User: The target is the actinorhodin polyketide synthase acyl carrier protein from an unclassified Amycolatopsis.

Target sequence: MSHFGPVELQKIIDSCVGTDDNIRITEGNVDDKFADLGYDSLAVYEIATRVQDDLGIPVSDEQIDAMKTPRQLIEFVGESLAPAR

Starting minibinder: SEEAAREEVRRGALRILNDIEDEELRELFLEFLDALERGDLDAAEELLADVRRAFDEIEEDDPEVRASLSRVKRQVARLAQEFKRLREIVRAQ

Computed backbone of the complex, before any changes:
Amino acid sequence: MSHFGPVELQKIIDSCVGTDDNIRITEGNVDDKFADLGYDSLAVYEIATRVQDDLGIPVSDEQIDAMKTPRQLIEFVGESLAPAR
Amino acid sequence: SEEAAREEVRRGALRILNDIEDEELRELFLEFLDALERGDLDAAEELLADVRRAFDEIEEDDPEVRASLSRVKRQVARLAQEFKRLREIVRAQ
Repeated sequence: MSHFGPVELQKIIDSCVGTDDNIRITEGNVDDKFADLGYDSLAVYEIATRVQDDLGIPVSDEQIDAMKTPRQLIEFVGESLAPAR
Repeated sequence: SEEAAREEVRRGALRILNDIEDEELRELFLEFLDALERGDLDAAEELLADVRRAFDEIEEDDPEVRASLSRVKRQVARLAQEFKRLREIVRAQ
């Protein structure tokens, strides 16, 4: 339910980034930079905006600019979904 | 509706134009608006791809400039989502 991992991230990517040239996100490449996986800088902003709209998680422009890898985004979302508050 | 979705896309592009000074970027958004006005969504999509390429080529180390750029990139990302919604509405027609 509150799990957010590579599979969940890829579903969001599929919904808003329409290029087949990008490398799909797997557990093996979550520490690679988005840019090295073929995602341009706007793709990361599209992904984060969709996360905010679909999951209700506020993501600031500065937070988006700081997240360079899929793992960073996955951890950010996971922390935001955690009930420990 | 298609009319409402087109207005959202048009308004978004005009908002971005007010925030950018780069002549090449401004021309791309003006051409995007022209394609949108004449209903050529394929041309508009290609122009938006050119915009994405242009932003990807920008490298800034100055924190103040990067913050301003991030805000504009967020606006462009929302425009892209609004345009995708418009395309979905038109295709369902």

Expert: All structures and binding outcomes here are computer predictions, not measurements.

User: For the first step, does R66→Y + K73→R in the binder raise, lower or preserve binding?

Expert: It lowers predicted binding, so the starting design remains the incumbent. Y66 gives up a salt bridge to target D65. R73 picks one up, but loses lysine's hydrogen bond to target S41 and its packing on L42.

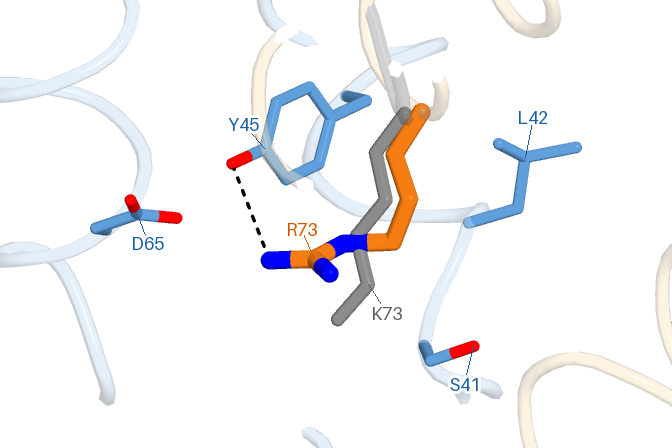
K73→R near target S41, L42, Y45 and D65, with the old side chain gray, the new orange and the target blue. Dashes in these pictures mark polar contacts in a single prediction; only those that persist from model to model count as bonds in the text.

User: Does A77→F + A80→R make it stick better?

Expert: No, predicted binding is far worse, and the model cannot place the binder reliably. Binder A77 sits against target Y45 and E46, while A80 grazes E46. Two bulky replacements may simply not fit.

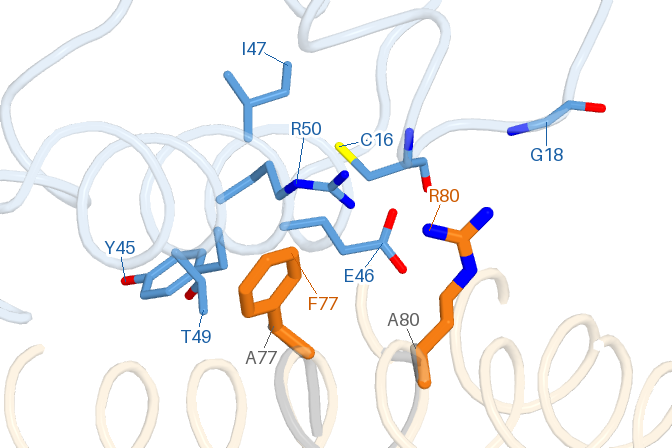
A77→F + A80→R laid onto the earlier pose, near target Y45, E46 and T49.

User: What's the verdict on Q81→L + L86→W?

Expert: Favourable: predicted binding improves, making this the incumbent. Q81 touched target T49 and hydrogen-bonded to the E46 backbone; leucine nestles among C16, E46, T49 and R50, probably against their nonpolar parts. Position 86 makes no lasting contact, though its contribution cannot be separated.

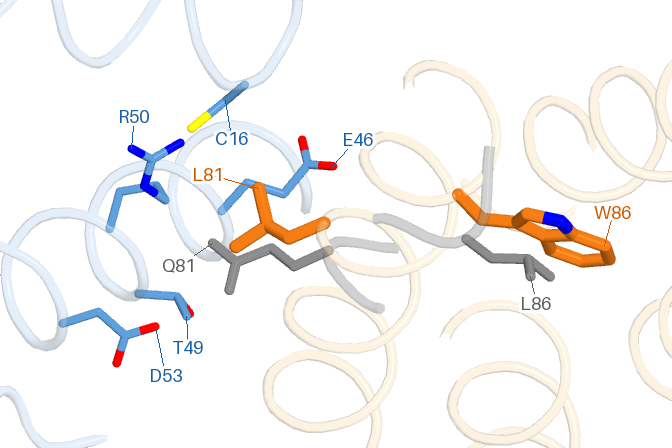
Q81→L + L86→W, with target C16, E46, T49 and R50.

User: Would L81→K + K84→S make the binder better?

Expert: Probably not; it looks far worse. K81 trades leucine's packing for a salt bridge to target D53 and a like charge beside R50. Shortening binder K84 also removes its contact with target C16.

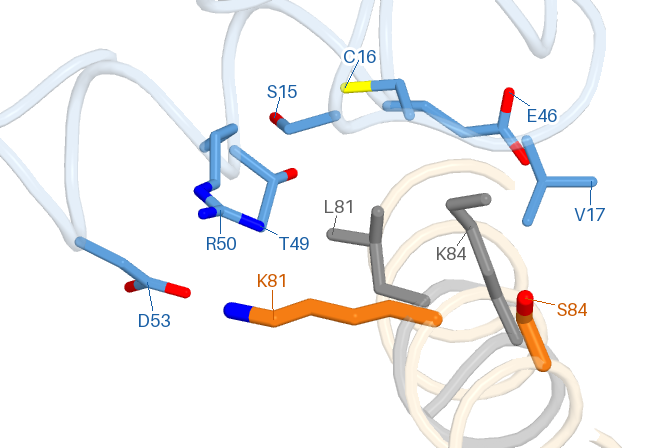
L81→K + K84→S near target C16, R50 and D53.

User: What's A77→V + A80→H likely to do to binding?

Expert: Likely diminish it greatly. V77 adds contact with target L42 and H80 reaches V17, but binder R74 loses packing on target Y45 and D61, and L81 leaves C16. The added bulk may displace their shared helix.

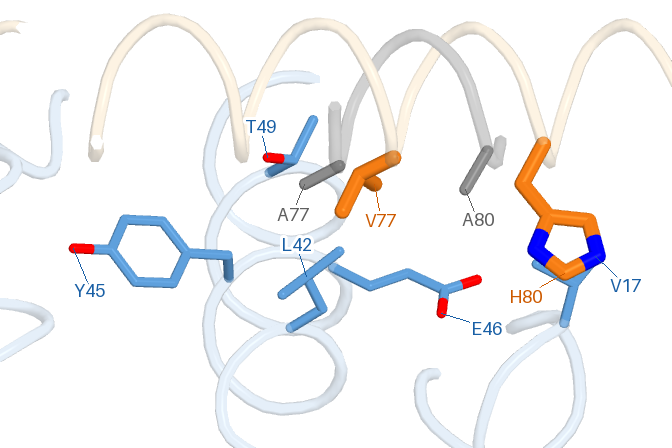
A77→V + A80→H near target V17, L42, Y45 and E46.

User: Would S70→T + K73→Y hurt binding?

Expert: Yes, it's predicted to hurt badly. Binder S70 hydrogen-bonds to target Y45 and D65, and K73 to S41. The replacements touch those residues without the bonds, which may explain the drop.

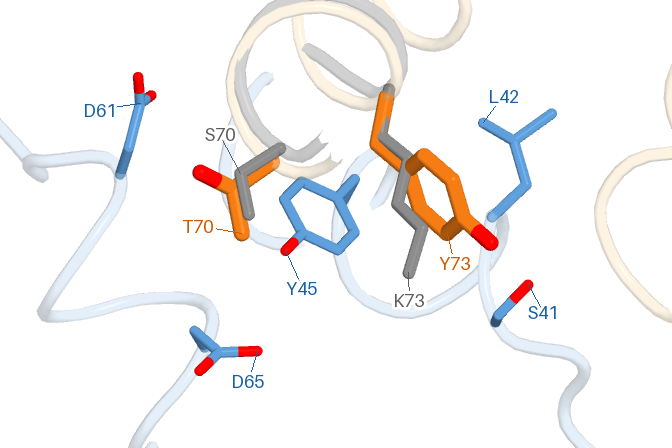
S70→T + K73→Y near target S41, Y45 and D65.

User: Does D56→M + R74→V raise, lower or preserve binding?

Expert: It lowers it in the model. M56 removes a like charge beside target D40, but sacrifices hydrogen bonds to S41. V74 still touches target Y45 and D61, yet cannot replace arginine's salt bridge to D61 or its bonds to the V59 and S60 backbone.

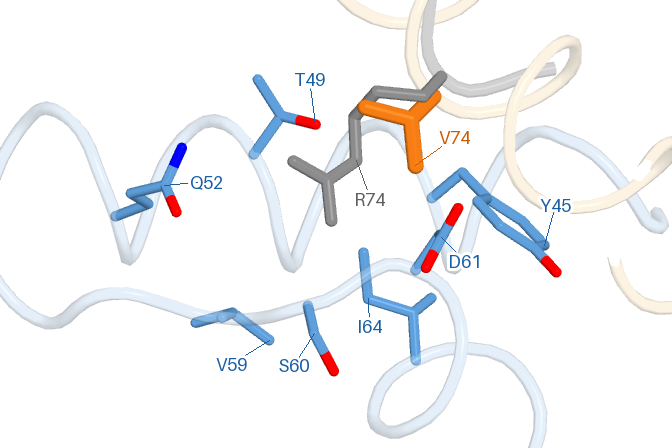
R74→V near target Y45, V59, S60 and D61.

User: Does K73→I + A80→L improve the grip?

Expert: No, predicted binding worsens. Both new side chains rest on target L42, but binder positions 73 and 56 lose their hydrogen bonds to target S41. The extra hydrophobic contact apparently fails to compensate.

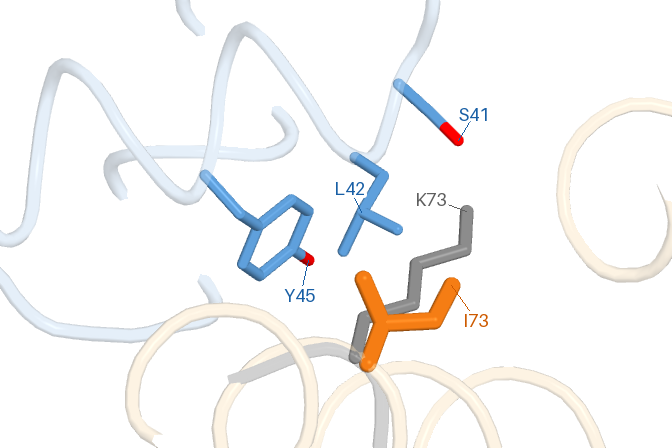
K73→I near target S41, L42 and Y45.

User: What's the verdict on R52→K + S70→F?

Expert: Unfavourable, with much weaker predicted binding. Arginine's broad charged tip bridges target D40 and E46, whereas lysine holds only E46. F70 lies against acidic target D61, E62 and D65, without serine's hydrogen bonds.

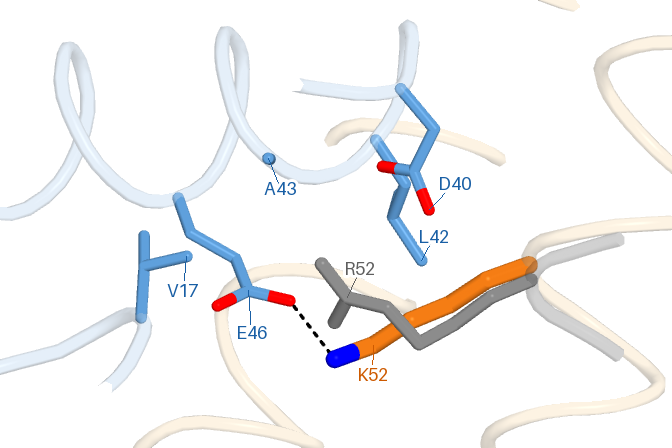
R52→K near target D40, L42 and E46.

User: Would R52→E + V76→A be an improvement?

Expert: Probably not; it looks much worse. E52 puts a negative charge beside target D40 and E46, presumably turning attraction into repulsion. A76 keeps the contact valine had with target L42.

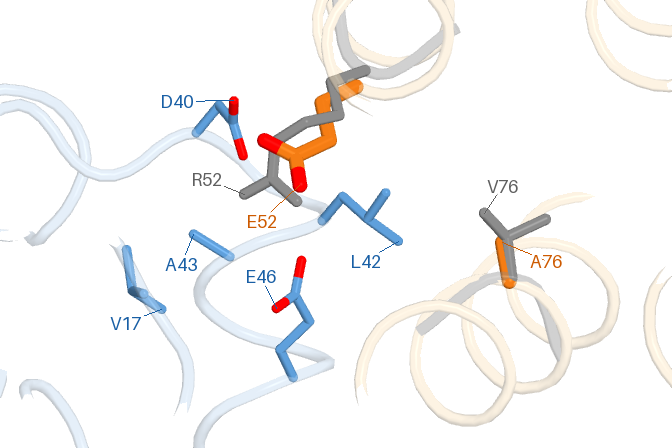
R52→E + V76→A near target D40, L42 and E46.

User: What's E21→R + V76→A likely to do?

Expert: Likely enhance binding, and this becomes the incumbent. A76 still touches target L42, while binder R52 gains packing on target D40, and A80 on E46. Alanine may permit a closer fit, though R21, in a loop without lasting target contact, could also contribute. This points to R52→E as the previous step's problem.

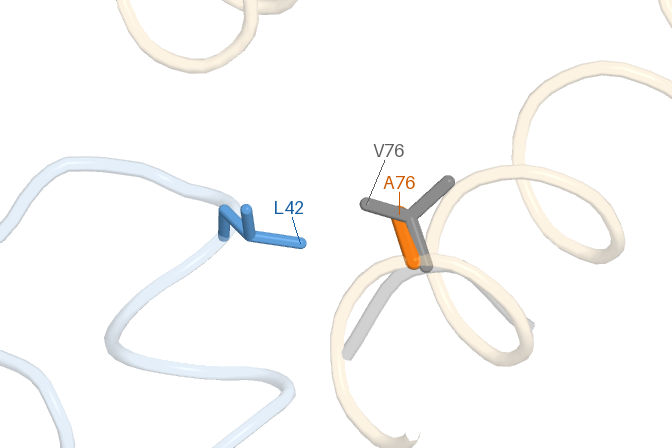
V76→A beside target L42.

User: Would R78→H + L81→Y hurt?

Expert: Yes, it's predicted to. H78 touches target T49 but forfeits the salt bridge to D53. Of leucine's partners, Y81 keeps only target R50, suggesting the ring fits poorly.

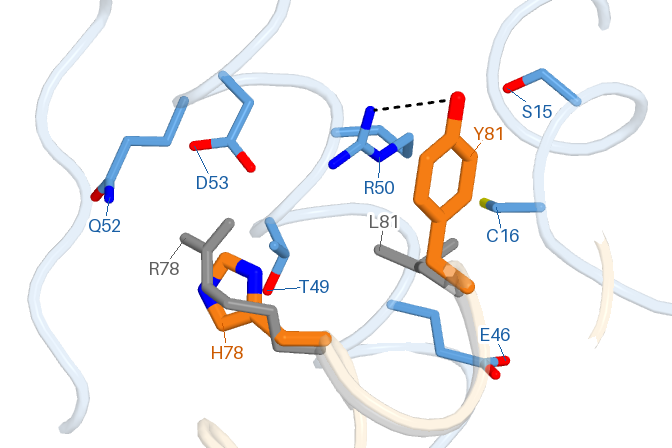
R78→H + L81→Y near target T49, R50 and D53.

User: Does E57→A + A76→I raise, lower or preserve binding?

Expert: It lowers predicted binding sharply. Position 57 has no stable target contact either way. I76 still meets target L42, but binder F55 loses L42 and S70 loses its bond to target D65, possibly through crowding.

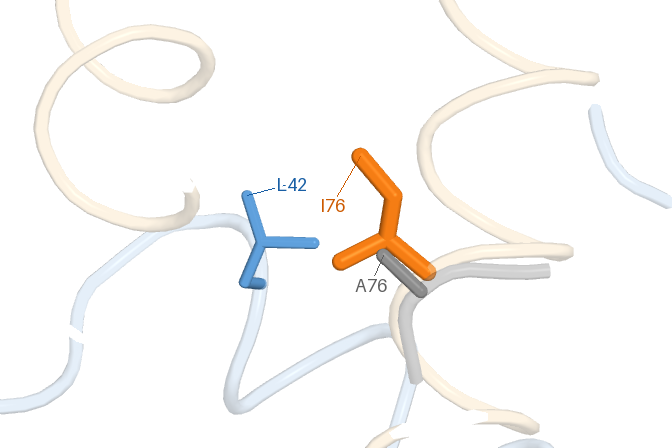
A76→I beside target L42.

User: Does V51→I + A80→V make it stick better?

Expert: No, predicted binding stays roughly level, so the incumbent stands. Position 51 stays clear of the target, and V80 touches target E46 as alanine did. Binder K84 gains a salt bridge to E46 while L81 loses some packing, perhaps an even trade.

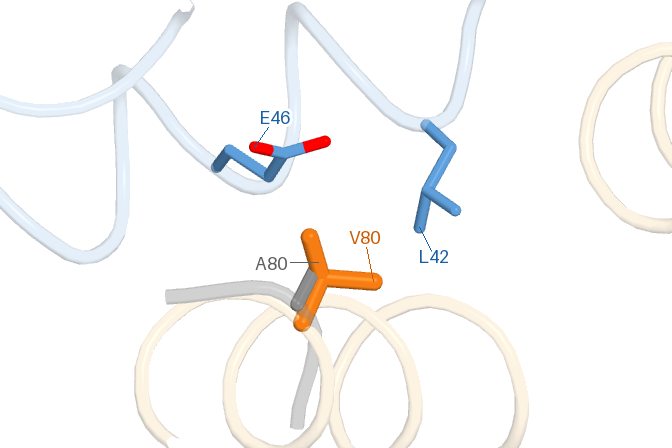
A80→V near target L42 and E46.

User: What's the verdict on S70→I + K73→Q?

Expert: Unfavourable, with weaker predicted binding. Q73 preserves lysine's contacts with target S41 and Y45, though not its charge. I70 cannot hydrogen-bond to target Y45 or D65, making it the likelier cause.

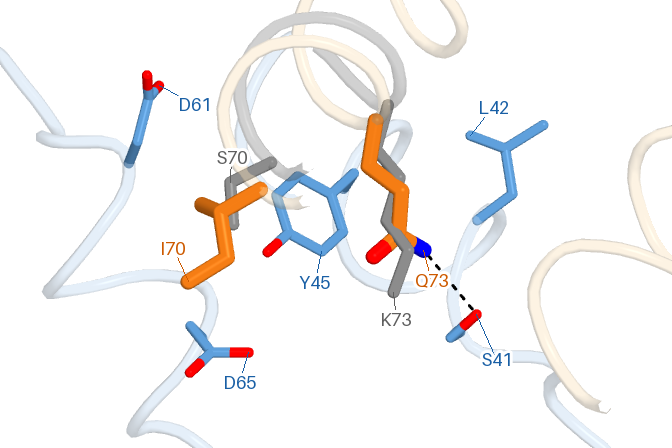
S70→I + K73→Q near target S41, Y45 and D65.

User: Would R52→H + R74→N make the binder better?

Expert: Probably not; it looks worse. H52 hydrogen-bonds to target D40 and E46, and N74 to T49 and D61, but the arginines' salt bridges vanish. This acidic surface seems to prefer positive partners.

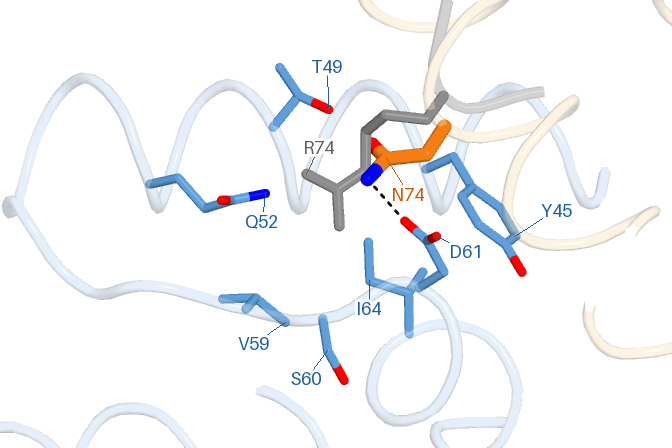
R74→N near target Y45, T49 and D61.

User: What's R52→V + R71→L likely to do?

Expert: Likely diminish binding severely, with no reliable bound structure emerging. Binder R71 only brushed target D61, so removing R52's salt bridges to target D40 and E46 is the stronger suspect.

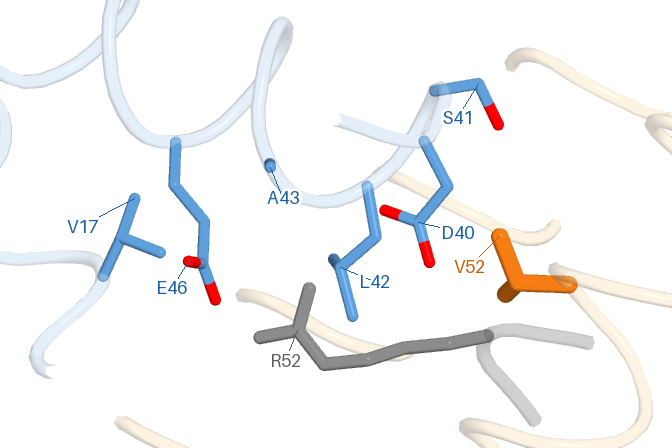
R52→V near target D40, L42 and E46.

User: Would S70→T + L81→Y hurt?

Expert: Yes, predicted binding falls. Despite its hydroxyl, T70 again misses serine's bonds to target Y45 and D65. Y81 retains target C16 and R50 but loses E46 and T49.

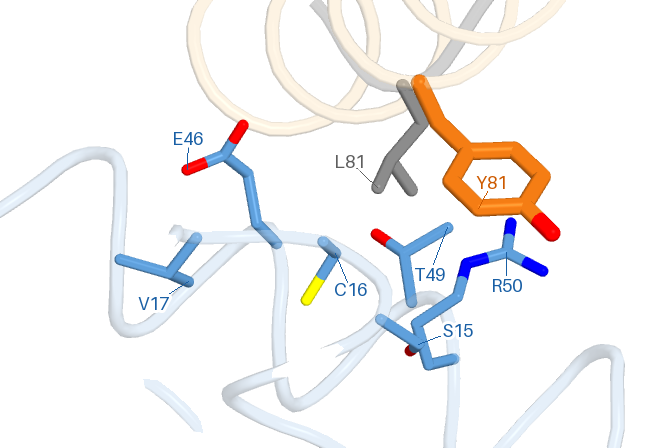
L81→Y near target C16, E46, T49 and R50.

User: Which design comes out best?

Expert: The incumbent carrying E21→R + V76→A + Q81→L + L86→W, with far better predicted binding than the start and a confidently modelled interface.

Final sequence: SEEAAREEVRRGALRILNDIRDEELRELFLEFLDALERGDLDAAEELLADVRRAFDEIEEDDPEVRASLSRVKRQAARLALEFKRWREIVRAQ

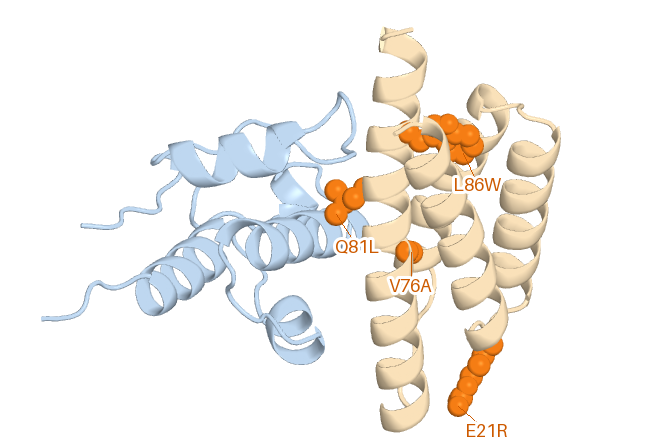
The final complex, with the target pale blue, the binder pale orange and mutated side chains as orange spheres.

User: What does this target want from a binder?

Expert: The predictions favour arginines on the binder's third and fourth helices facing the target's acids: R52 to D40 and E46, R74 to D61, and R78 to D53. They favour hydrogen bonds from binder D56 and K73 to target S41, and from a small S70 to target Y45 and D65.

For packing, they favour binder F55 on target L42, leucine at 81 among target C16, E46, T49 and R50, and alanines at 76, 77 and 80, with valine tolerated at 80. Mutations came in pairs, so individual roles are inferred, but the predictions argue against replacing those arginines, enlarging 70, 76 or 77, or putting lysine or tyrosine at 81.